Side-chain replacements in a nanobody directed at a nematode DB domain protein

The target was the domain of unknown function DB domain-containing protein from Caenorhabditis angaria.

Target sequence: MKSQTLFTLLAFVVFSAQETTLPPIVRNASWECGADDISKSFSEFEIHSSCPELRDEINSCCLNHDKCYDDKKGQEYCDDIFCNCMDVRTRPSKECHKTASPTFCHAVRLFGHSAYEQGK

Starting nanobody (VHH), numbered sequentially and not by an antibody scheme: QVQLQESGGGLVQPGGSLRLSCIASGRTSSIHSVGWFRQVPGKERTFVSGIRWSTGSTYYVNSVKGRFTISRDRAKNTVYLQMNSLKPEDTAVYYCAATPPYTFRAYWGQGTQVTVSS

Computed backbone of the complex, before any changes:
């Protein structure tokens, strides 16, 4: 009896915590995924070709990541939040979840250092 | 490593047509997407059109929709940009760029000049 109740409460808490860590969705903002105009063009093209219906959801991850870098909250911290945002927000599209999410996540982890340092 | 070579540029009158080619060599099996960019002297390169290598899915900026068509021939490792109804505003150096999977860092060709003038 008590172990079933405890298991149910733990599952509920974990689910609720994931919901509250995502940045708010911003509709119809300019595309901000990328470090420069070239990378922004290719990233926008990638989303258009695979999951255009998730544009604003994905862009909101990038907007929050830019703000996290500008606020100097730590590169690894900002990248972890971004990669989780991409993982969750792309789940409605199998193609974007399989391809775009890891591509965007790898890009910030491998190449984000110079963008992070620019604000310093 | 991927090498890209553009060709097919030239001088054409307004309303005319040109077909640009971008031939890829080297590790072409690692190409994910190919894009065309153009550059007017004194300005930054701007995106024109892209094609996803595996699917042939295409993307165009609004200023060229309905006038330009991007396509690819996988057997020839070649991407084409058919440019119709050319305007003086299309005058630029055109570059092709290729990205491997899991990155947006591109390999670039050396460019081909397109001049639209009376």
């Amino acid at each position: 009896m008590k172990s079933q109740t405890l298991f149910t409460l733990l599952a509920f808490v974990v689910f609720s915590a994931q919901e509250t860590t995502l940045p708010p969705i911003v509709r119809n903002a300019s595309w901000e995924c990328g470090a420069d105009d070239i990378s922004k063009s290719f990233s926008e093209f990638e989303i258009h070709s695979s999951c255009p219906e998730l544009r604003d959801e994905i862009n909101s991850c990038c907007l929050n990541h830019d703000k996290c870098y500008d606020d100097k909250k730590g590169q690894e911290y900002c990248d972890d939040i971004f990669c989780n945002c991409m993982d969750v927000r792309t789940r409605p599209s199998k193609e974007c979840h399989k391809t775009a999410s890891p591509t965007f996540c790898h890009a910030v982890r491998l190449f984000g250092h110079s963008a992070y340092e620019q604000g310093k | 490593q991927v090498q890209l070579q553009e060709s097919g540029g030239g001088l054409v009158q307004p309303g005319g047509s040109l077909r640009l080619s971008c031939i890829a060599s080297g590790r072409t099996s690692s190409i994910h997407s190919v894009g065309w960019f153009r550059q007017v002297p004194g300005k930054e390169r701007t995106f024109v059109s892209g094609i996803r290598w595996s699917t042939g899915s295409t993307y165009y900026v609004n200023s060229v929709k309905g006038r330009f068509t991007i396509s690819r021939d996988r057997a020839k490792n070649t991407v084409y940009l058919q440019m119709n109804s050319l305007k003086p505003e299309d005058t630029a150096v055109y570059y092709c760029a290729a990205t491997p999977p899991y990155t947006f860092r591109a390999y670039w060709g050396q460019g081909t000049q397109v001049t639209v003038s009376s």

All structures and binding effects described here were predicted by computation, not measured.

(1) The first mutant carried F104H in CDR3, where binder Phe104 had packed against target Ser39, Phe42, Ser43, Glu46, Thr103 and Phe104. Relative to the starting design, it was predicted to be severely impaired in binding. It could not be placed reliably on the target, and the starting design remained the current lead. The smaller, more polar imidazole was probably a poor substitute for a phenyl ring at a site lined by target aromatics.

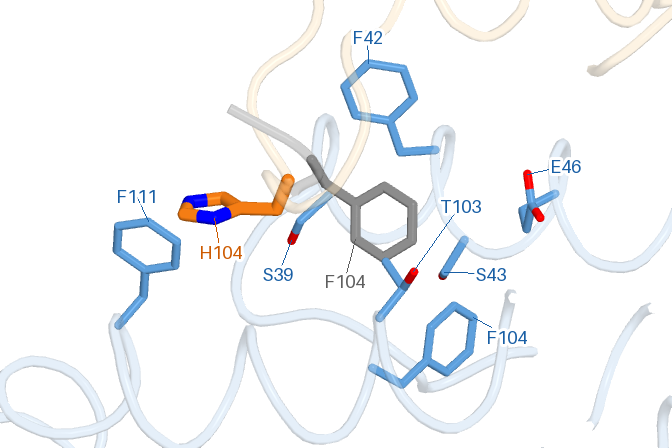
F104H, with the old side chain in gray, the new one in orange, and target residues including Phe42, Thr103 and Phe104 in blue. Here and below, any dashes link polar atoms that lie close in one sampled model; some don't hold up in repeat predictions, and the text doesn't count them.

(2) Y59S and F104G replaced CDR2 Tyr59, which had rested on target Phe45 and His48, and binder Phe104, in its site beside target Phe42. Introduced together, they gave a predicted affinity that was greatly compromised. No dependable model of the complex emerged. Removing both rings presumably cost much of the packing surface, although the share of each replacement could not be separated.

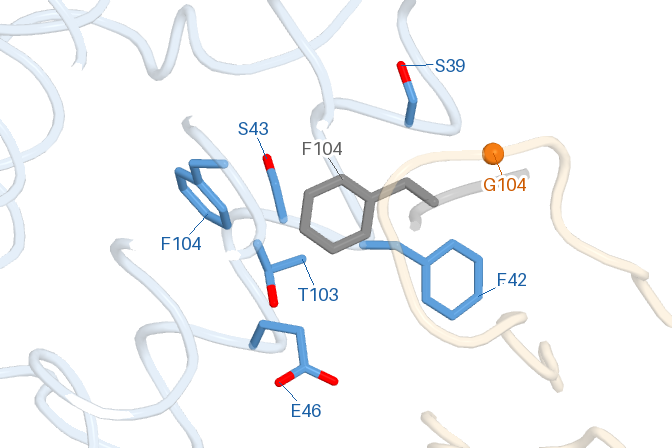
F104G among target Ser39, Phe42, Ser43, Glu46, Thr103 and Phe104.

(3) R52L replaced a CDR2 arginine that had formed a salt bridge with target Glu95. The replacement improved predicted binding, and this mutant became the current lead. Leu52 packed against target Phe45 and Ser49. Elsewhere, binder Ala106 gained contact with target Phe42, and binder Phe104 lost contact with target Glu46. Covering the Phe45 ring with a nonpolar chain appeared to be worth more than the ion pair, whose partners must shed water to interact.

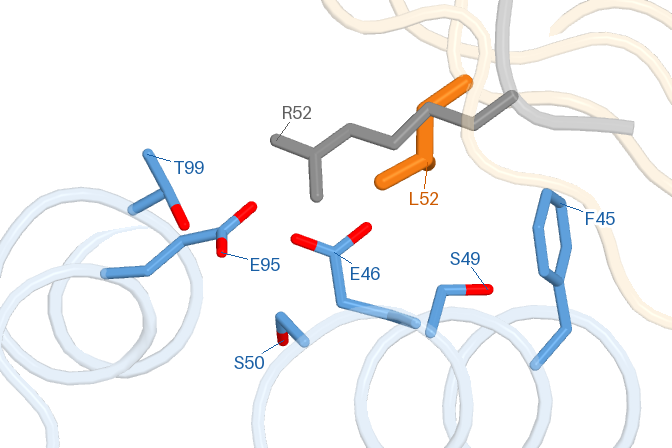
R52L with nearby target residues, including Phe45, Ser49 and Glu95.

(4) H32S altered CDR1 His32, which had been hydrogen-bonded to target Glu46. Modeling suggested that the binder lost much of its affinity relative to the current lead. Ser32 scarcely reached Glu46. Although binder Ser33 took over the hydrogen bond, binder Phe104 lost its packing against target Phe42, Ser43 and Thr103. The histidine may therefore have helped hold the binder in an orientation that seated CDR3.

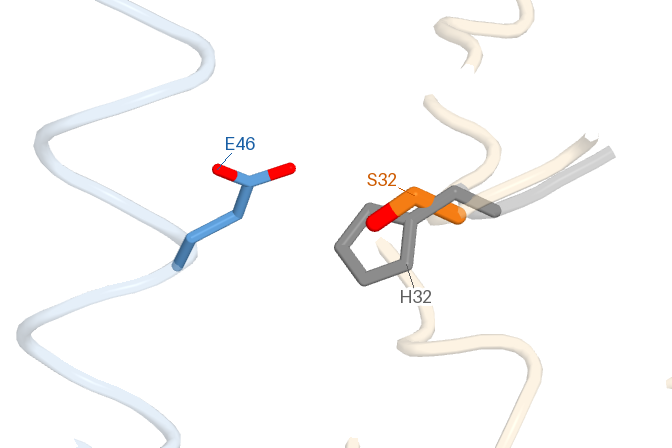
H32S beside target Glu46.

(5) T99W changed a CDR3 threonine that had lain against target Phe42. Carrying it, the binder was predicted to bind far more weakly than the current lead. Its position on the target became uncertain, so no new contacts could be assigned. The broad, rigid indole probably did not fit beside Phe42, which other binder side chains already surrounded.

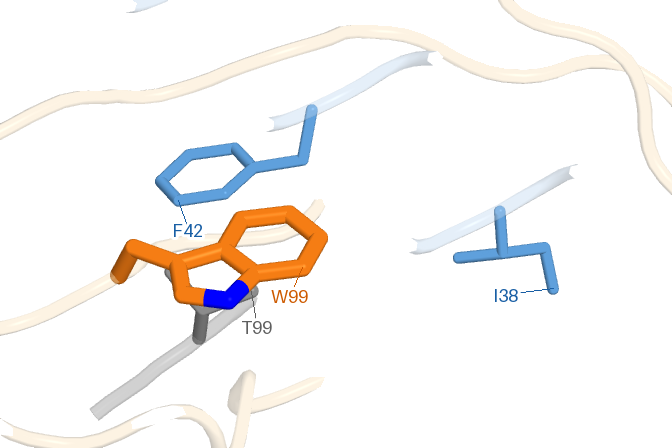
T99W with target Ile38 and Phe42.

(6) L52M and S57N were combined in CDR2, where Leu52 had packed against target Phe45 and Ser49 and Ser57 had only grazed the same residues. The pair gave an improved computed affinity and was carried forward. Met52 lay against target Phe45 and Glu46, while Asn57 contacted target Ser49 and formed hydrogen bonds to its backbone and to target Glu95. Either the flexible thioether or the longer reach of the amide could have produced the gain.

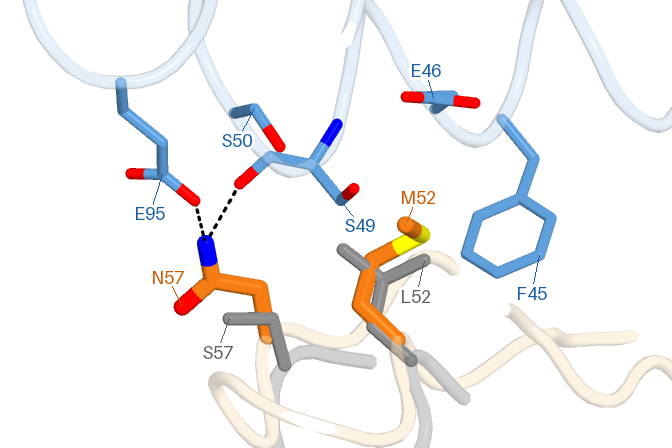
L52M and S57N with target Phe45, Glu46, Ser49, Ser50 and Glu95.

(7) F104M replaced the binder ring that, in the current lead, touched target Ser39, Phe42, Ser43, Thr103 and Phe104. It strongly impaired predicted binding. Met104 still reached target Ser39, Ser43 and Phe104, but no longer Phe42 or Thr103. Together with the histidine mutant, this suggested that neither hydrophobicity nor a ring alone was sufficient, and that the site favored a flat, nonpolar aromatic group.

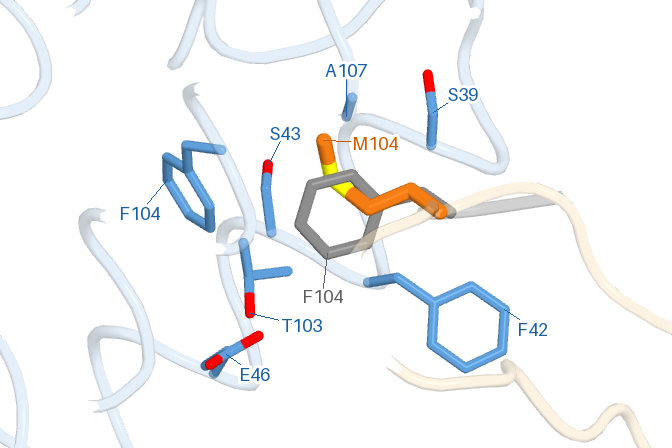
F104M among target residues including Ser39, Phe42, Ser43, Thr103 and Phe104.

(8) Y102H, T103A and R105L were made together in CDR3. Binder Tyr102 had contacted target Pro102, Thr103 and His106, while binder Thr103 and Arg105 had both leaned on target Phe111. Modeling indicated a large loss of affinity. His102 kept contact with target Pro102 and His106 and made a backbone hydrogen bond to the latter, but Ala103 and Leu105 found no stable partner. Binder Ala106 also lost contact with target Phe42. Uncovering Phe111 was a plausible cause, though no single replacement could be held responsible.

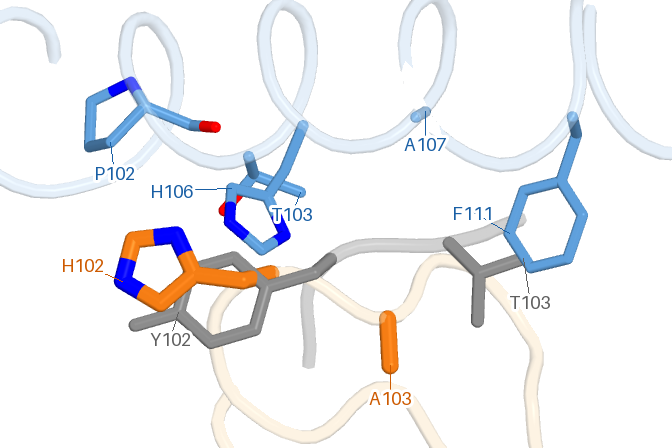
Y102H and T103A with target Pro102, Thr103, His106, Ala107 and Phe111.

(9) T99R, R105I and A106L changed binder Thr99 and Ala106, both against target Phe42, and binder Arg105, against target Phe111. With these replacements the binder was improved in predicted binding and became the current lead. Arg99 packed along target Phe42 and Glu46 and formed a salt bridge with the glutamate, while Ile105 and Leu106 kept their predecessors' partners. The CDR1 hydrogen bond to Glu46 passed to Ser33 from His32, which now rested on target Thr99. Binder Asn57 lost its bond to target Glu95, and binder Phe37 its contact with target Ser41. Unlike tryptophan, arginine may have been flexible enough to pass Phe42 and reach the acid, but the aliphatic replacements could also have contributed.

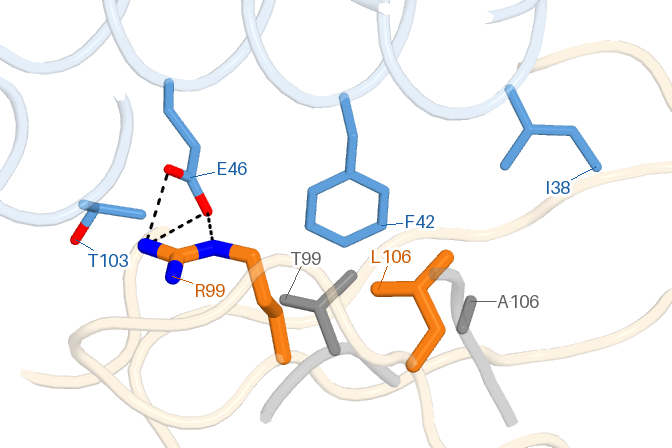
T99R and A106L with target Ile38, Phe42, Glu46 and Thr103.

(10) N57I, Y59I and R99P replaced binder Asn57, bonded to the backbone of target Ser49; Tyr59, on target Phe45 and His48; and Arg99, on target Phe42 and Glu46. The resulting affinity was predicted to be severely compromised. The modeling yielded no trustworthy binding mode. The new side chains could supply neither the hydrogen bond, the aromatic face nor the charge, and proline may also have distorted CDR3, but these effects were not separable.

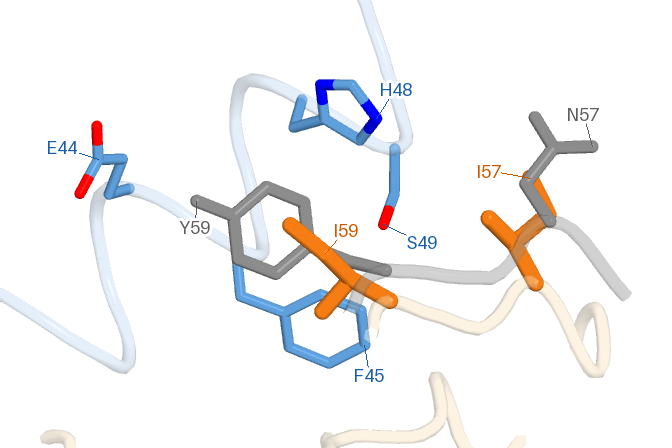
Y59I and N57I with target Glu44, Phe45, His48 and Ser49.

(11) S33V and M52K altered binder residues that had both touched target Phe45 and Glu46, with Ser33 hydrogen-bonded to the glutamate and Met52 also reaching target Ser49. Together they greatly weakened computed binding. Val33 retained only Phe45, and binder Arg99 lost its packing against Glu46. Lys52 formed a hydrogen bond with target Ser50 and a salt bridge with target Glu95. As with the original arginine, pairing with Glu95 seemed a poor exchange for covering Phe45, although loss of the serine hydroxyl may have mattered as much.

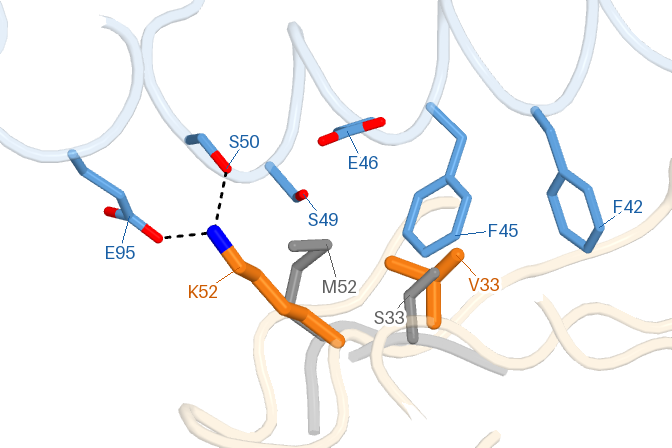
M52K and S33V with target residues including Phe45, Glu46, Ser50 and Glu95.

(12) N57T and T103V replaced binder Asn57, which had contacted target Ser49 and bonded to its backbone, and binder Thr103, which had only brushed target Thr103. Modeling suggested that the binder gained affinity, and the mutant became the current lead. Thr57 packed against Ser49 without the hydrogen bond, and Val103 remained marginal to the interface. These local contacts did not explain the gain. Binder Phe47 and Phe104 both gained packing against target Phe42, however, so a small change in seating may have been responsible.

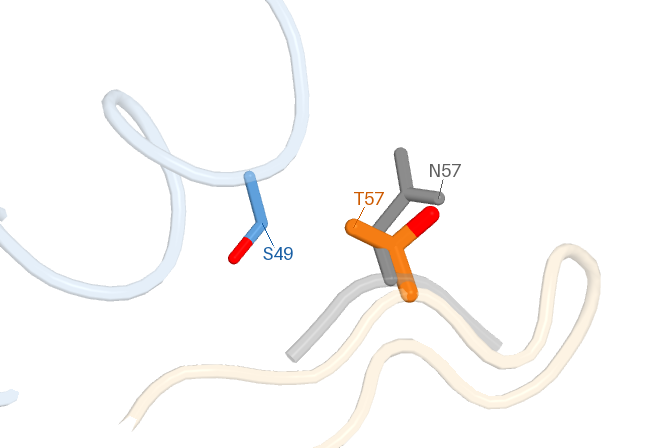
N57T beside target Ser49.

(13) S29F changed a CDR1 serine that had made no lasting contact with the target. Carrying it, the binder was essentially unchanged in predicted binding, and the current lead was kept. Phe29 likewise found no partner, probably because the position lay outside the interface. Binder Tyr102 lost its contact with target Pro102 and its backbone hydrogen bond to target Thr103 at no evident cost.

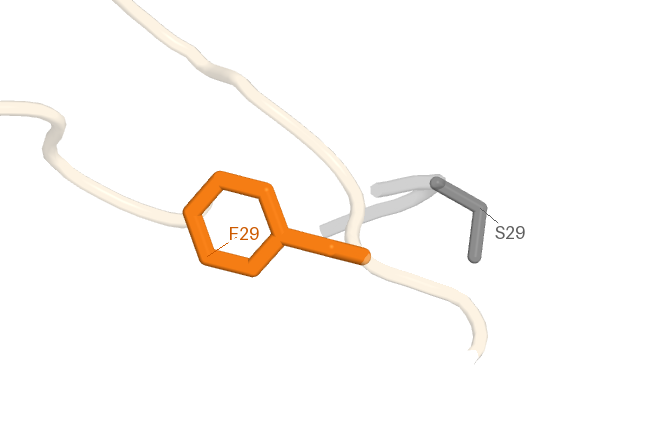
S29F, with no target residue near enough to be drawn.

(14) V34L, M52V and R99N were introduced together. Binder Val34 had lightly touched target Phe42 and Phe45, Met52 had covered target Phe45, Glu46 and Ser49, and Arg99 had lain on target Phe42 while pairing with Glu46. The combination gave a sharply reduced predicted affinity. No convincing complex was obtained. The shorter side chains at positions 52 and 99 may have fallen short of their partners, with the salt bridge lost as well, and crowding by Leu34 could not be excluded.

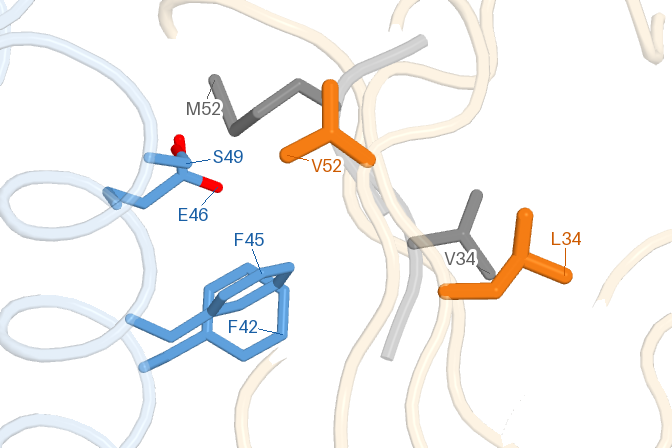
M52V and V34L with target Phe42, Phe45, Glu46 and Ser49.

(15) V103L lengthened a CDR3 side chain that had made only glancing contact with target Thr103. It had no appreciable effect on modeled binding and was not retained. Leu103 approached target Thr103, Leu110 and Phe111 without packing firmly on any of them, so the added carbon probably buried little surface.

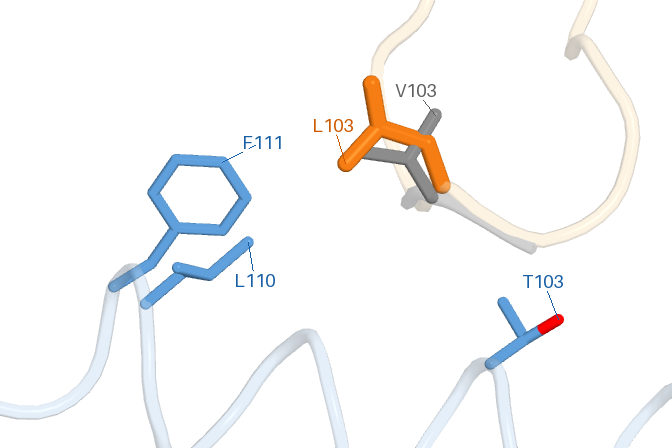
V103L with target Thr103, Leu110 and Phe111.

(16) Y102D replaced binder Tyr102, which had rested on target Pro102 and made backbone hydrogen bonds to target Thr103 and His106. Modeling suggested that the binder roughly retained its affinity, and the current lead stood. Asp102 kept the bond to His106, and binder Pro101 took up a backbone hydrogen bond to target Thr103. This part of the loop appeared to depend more on its main chain than on the tyrosine ring.

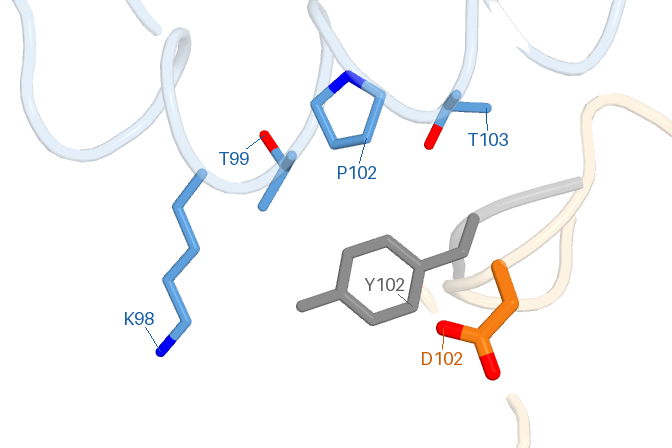
Y102D with target Lys98, Thr99, Pro102 and Thr103.

(17) G35A added a methyl group at CDR1 Gly35, which had been at the limit of contact with target Phe42. The mutant was predicted to bind about as well as the current lead and was not adopted. Ala35 packed against Phe42, but binder Phe47 lost contact with that ring, and binder Ser33 lost its packing against target Glu46. The gain and the losses may have canceled.

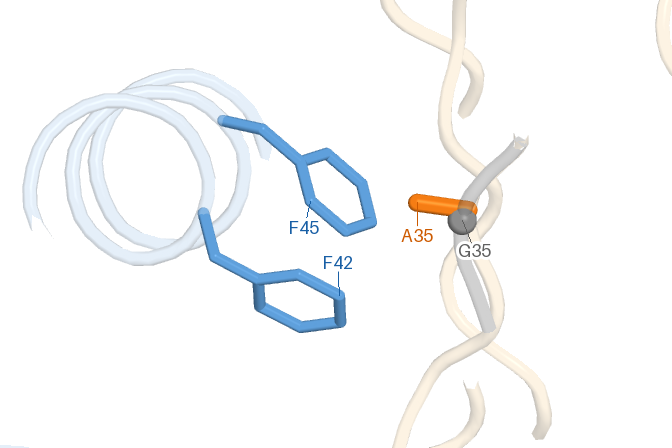
G35A with target Phe42 and Phe45.

The best design overall was mutant 12, which differed from the start by R52M, S57T, T99R, T103V, R105I and A106L. It was predicted to bind far better than the starting nanobody, and its interface was modeled with confidence.

Final sequence: QVQLQESGGGLVQPGGSLRLSCIASGRTSSIHSVGWFRQVPGKERTFVSGIMWSTGTTYYVNSVKGRFTISRDRAKNTVYLQMNSLKPEDTAVYYCAARPPYVFILYWGQGTQVTVSS

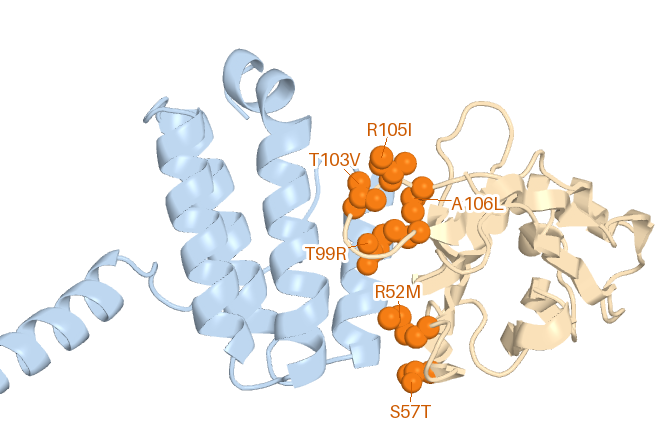
The whole final complex, with the target in pale blue, the binder in pale orange, and side chains that differ from the start as orange spheres.

Overall, the predictions favored a binder that covered Phe42 and Phe45 on a target helix with nonpolar surface and offered polar partners to the adjacent Glu46. The clearest preference was for phenylalanine at binder position 104. Binder Phe37, Phe47 and Leu106 joined it around target Phe42, while binder Trp108 covered target Ile38, although the framework residues were never varied. Target Phe45 was best served by leucine or methionine at binder position 52, alongside Tyr59. Target Glu46 was paired with a long, flexible cation at position 99 and a small hydroxyl at position 33, while binder Thr57 met target Ser49 and binder Ile105 met target Phe111. The evidence for Met52 and for positions 33, 57, 59, 105 and 106, like that for Arg99, came only from combined replacements. Histidine was preferred to serine at position 32 when tested alone.

The predictions disfavored histidine or methionine at binder position 104, tryptophan at 99, and a positive charge at 52 that left target Phe45 for Glu95. They also disfavored combinations that removed Tyr59, took partners from target Glu46 or uncovered target Phe111. Single replacements at binder positions 29, 35, 102 and 103 were tolerated but brought no predicted gain.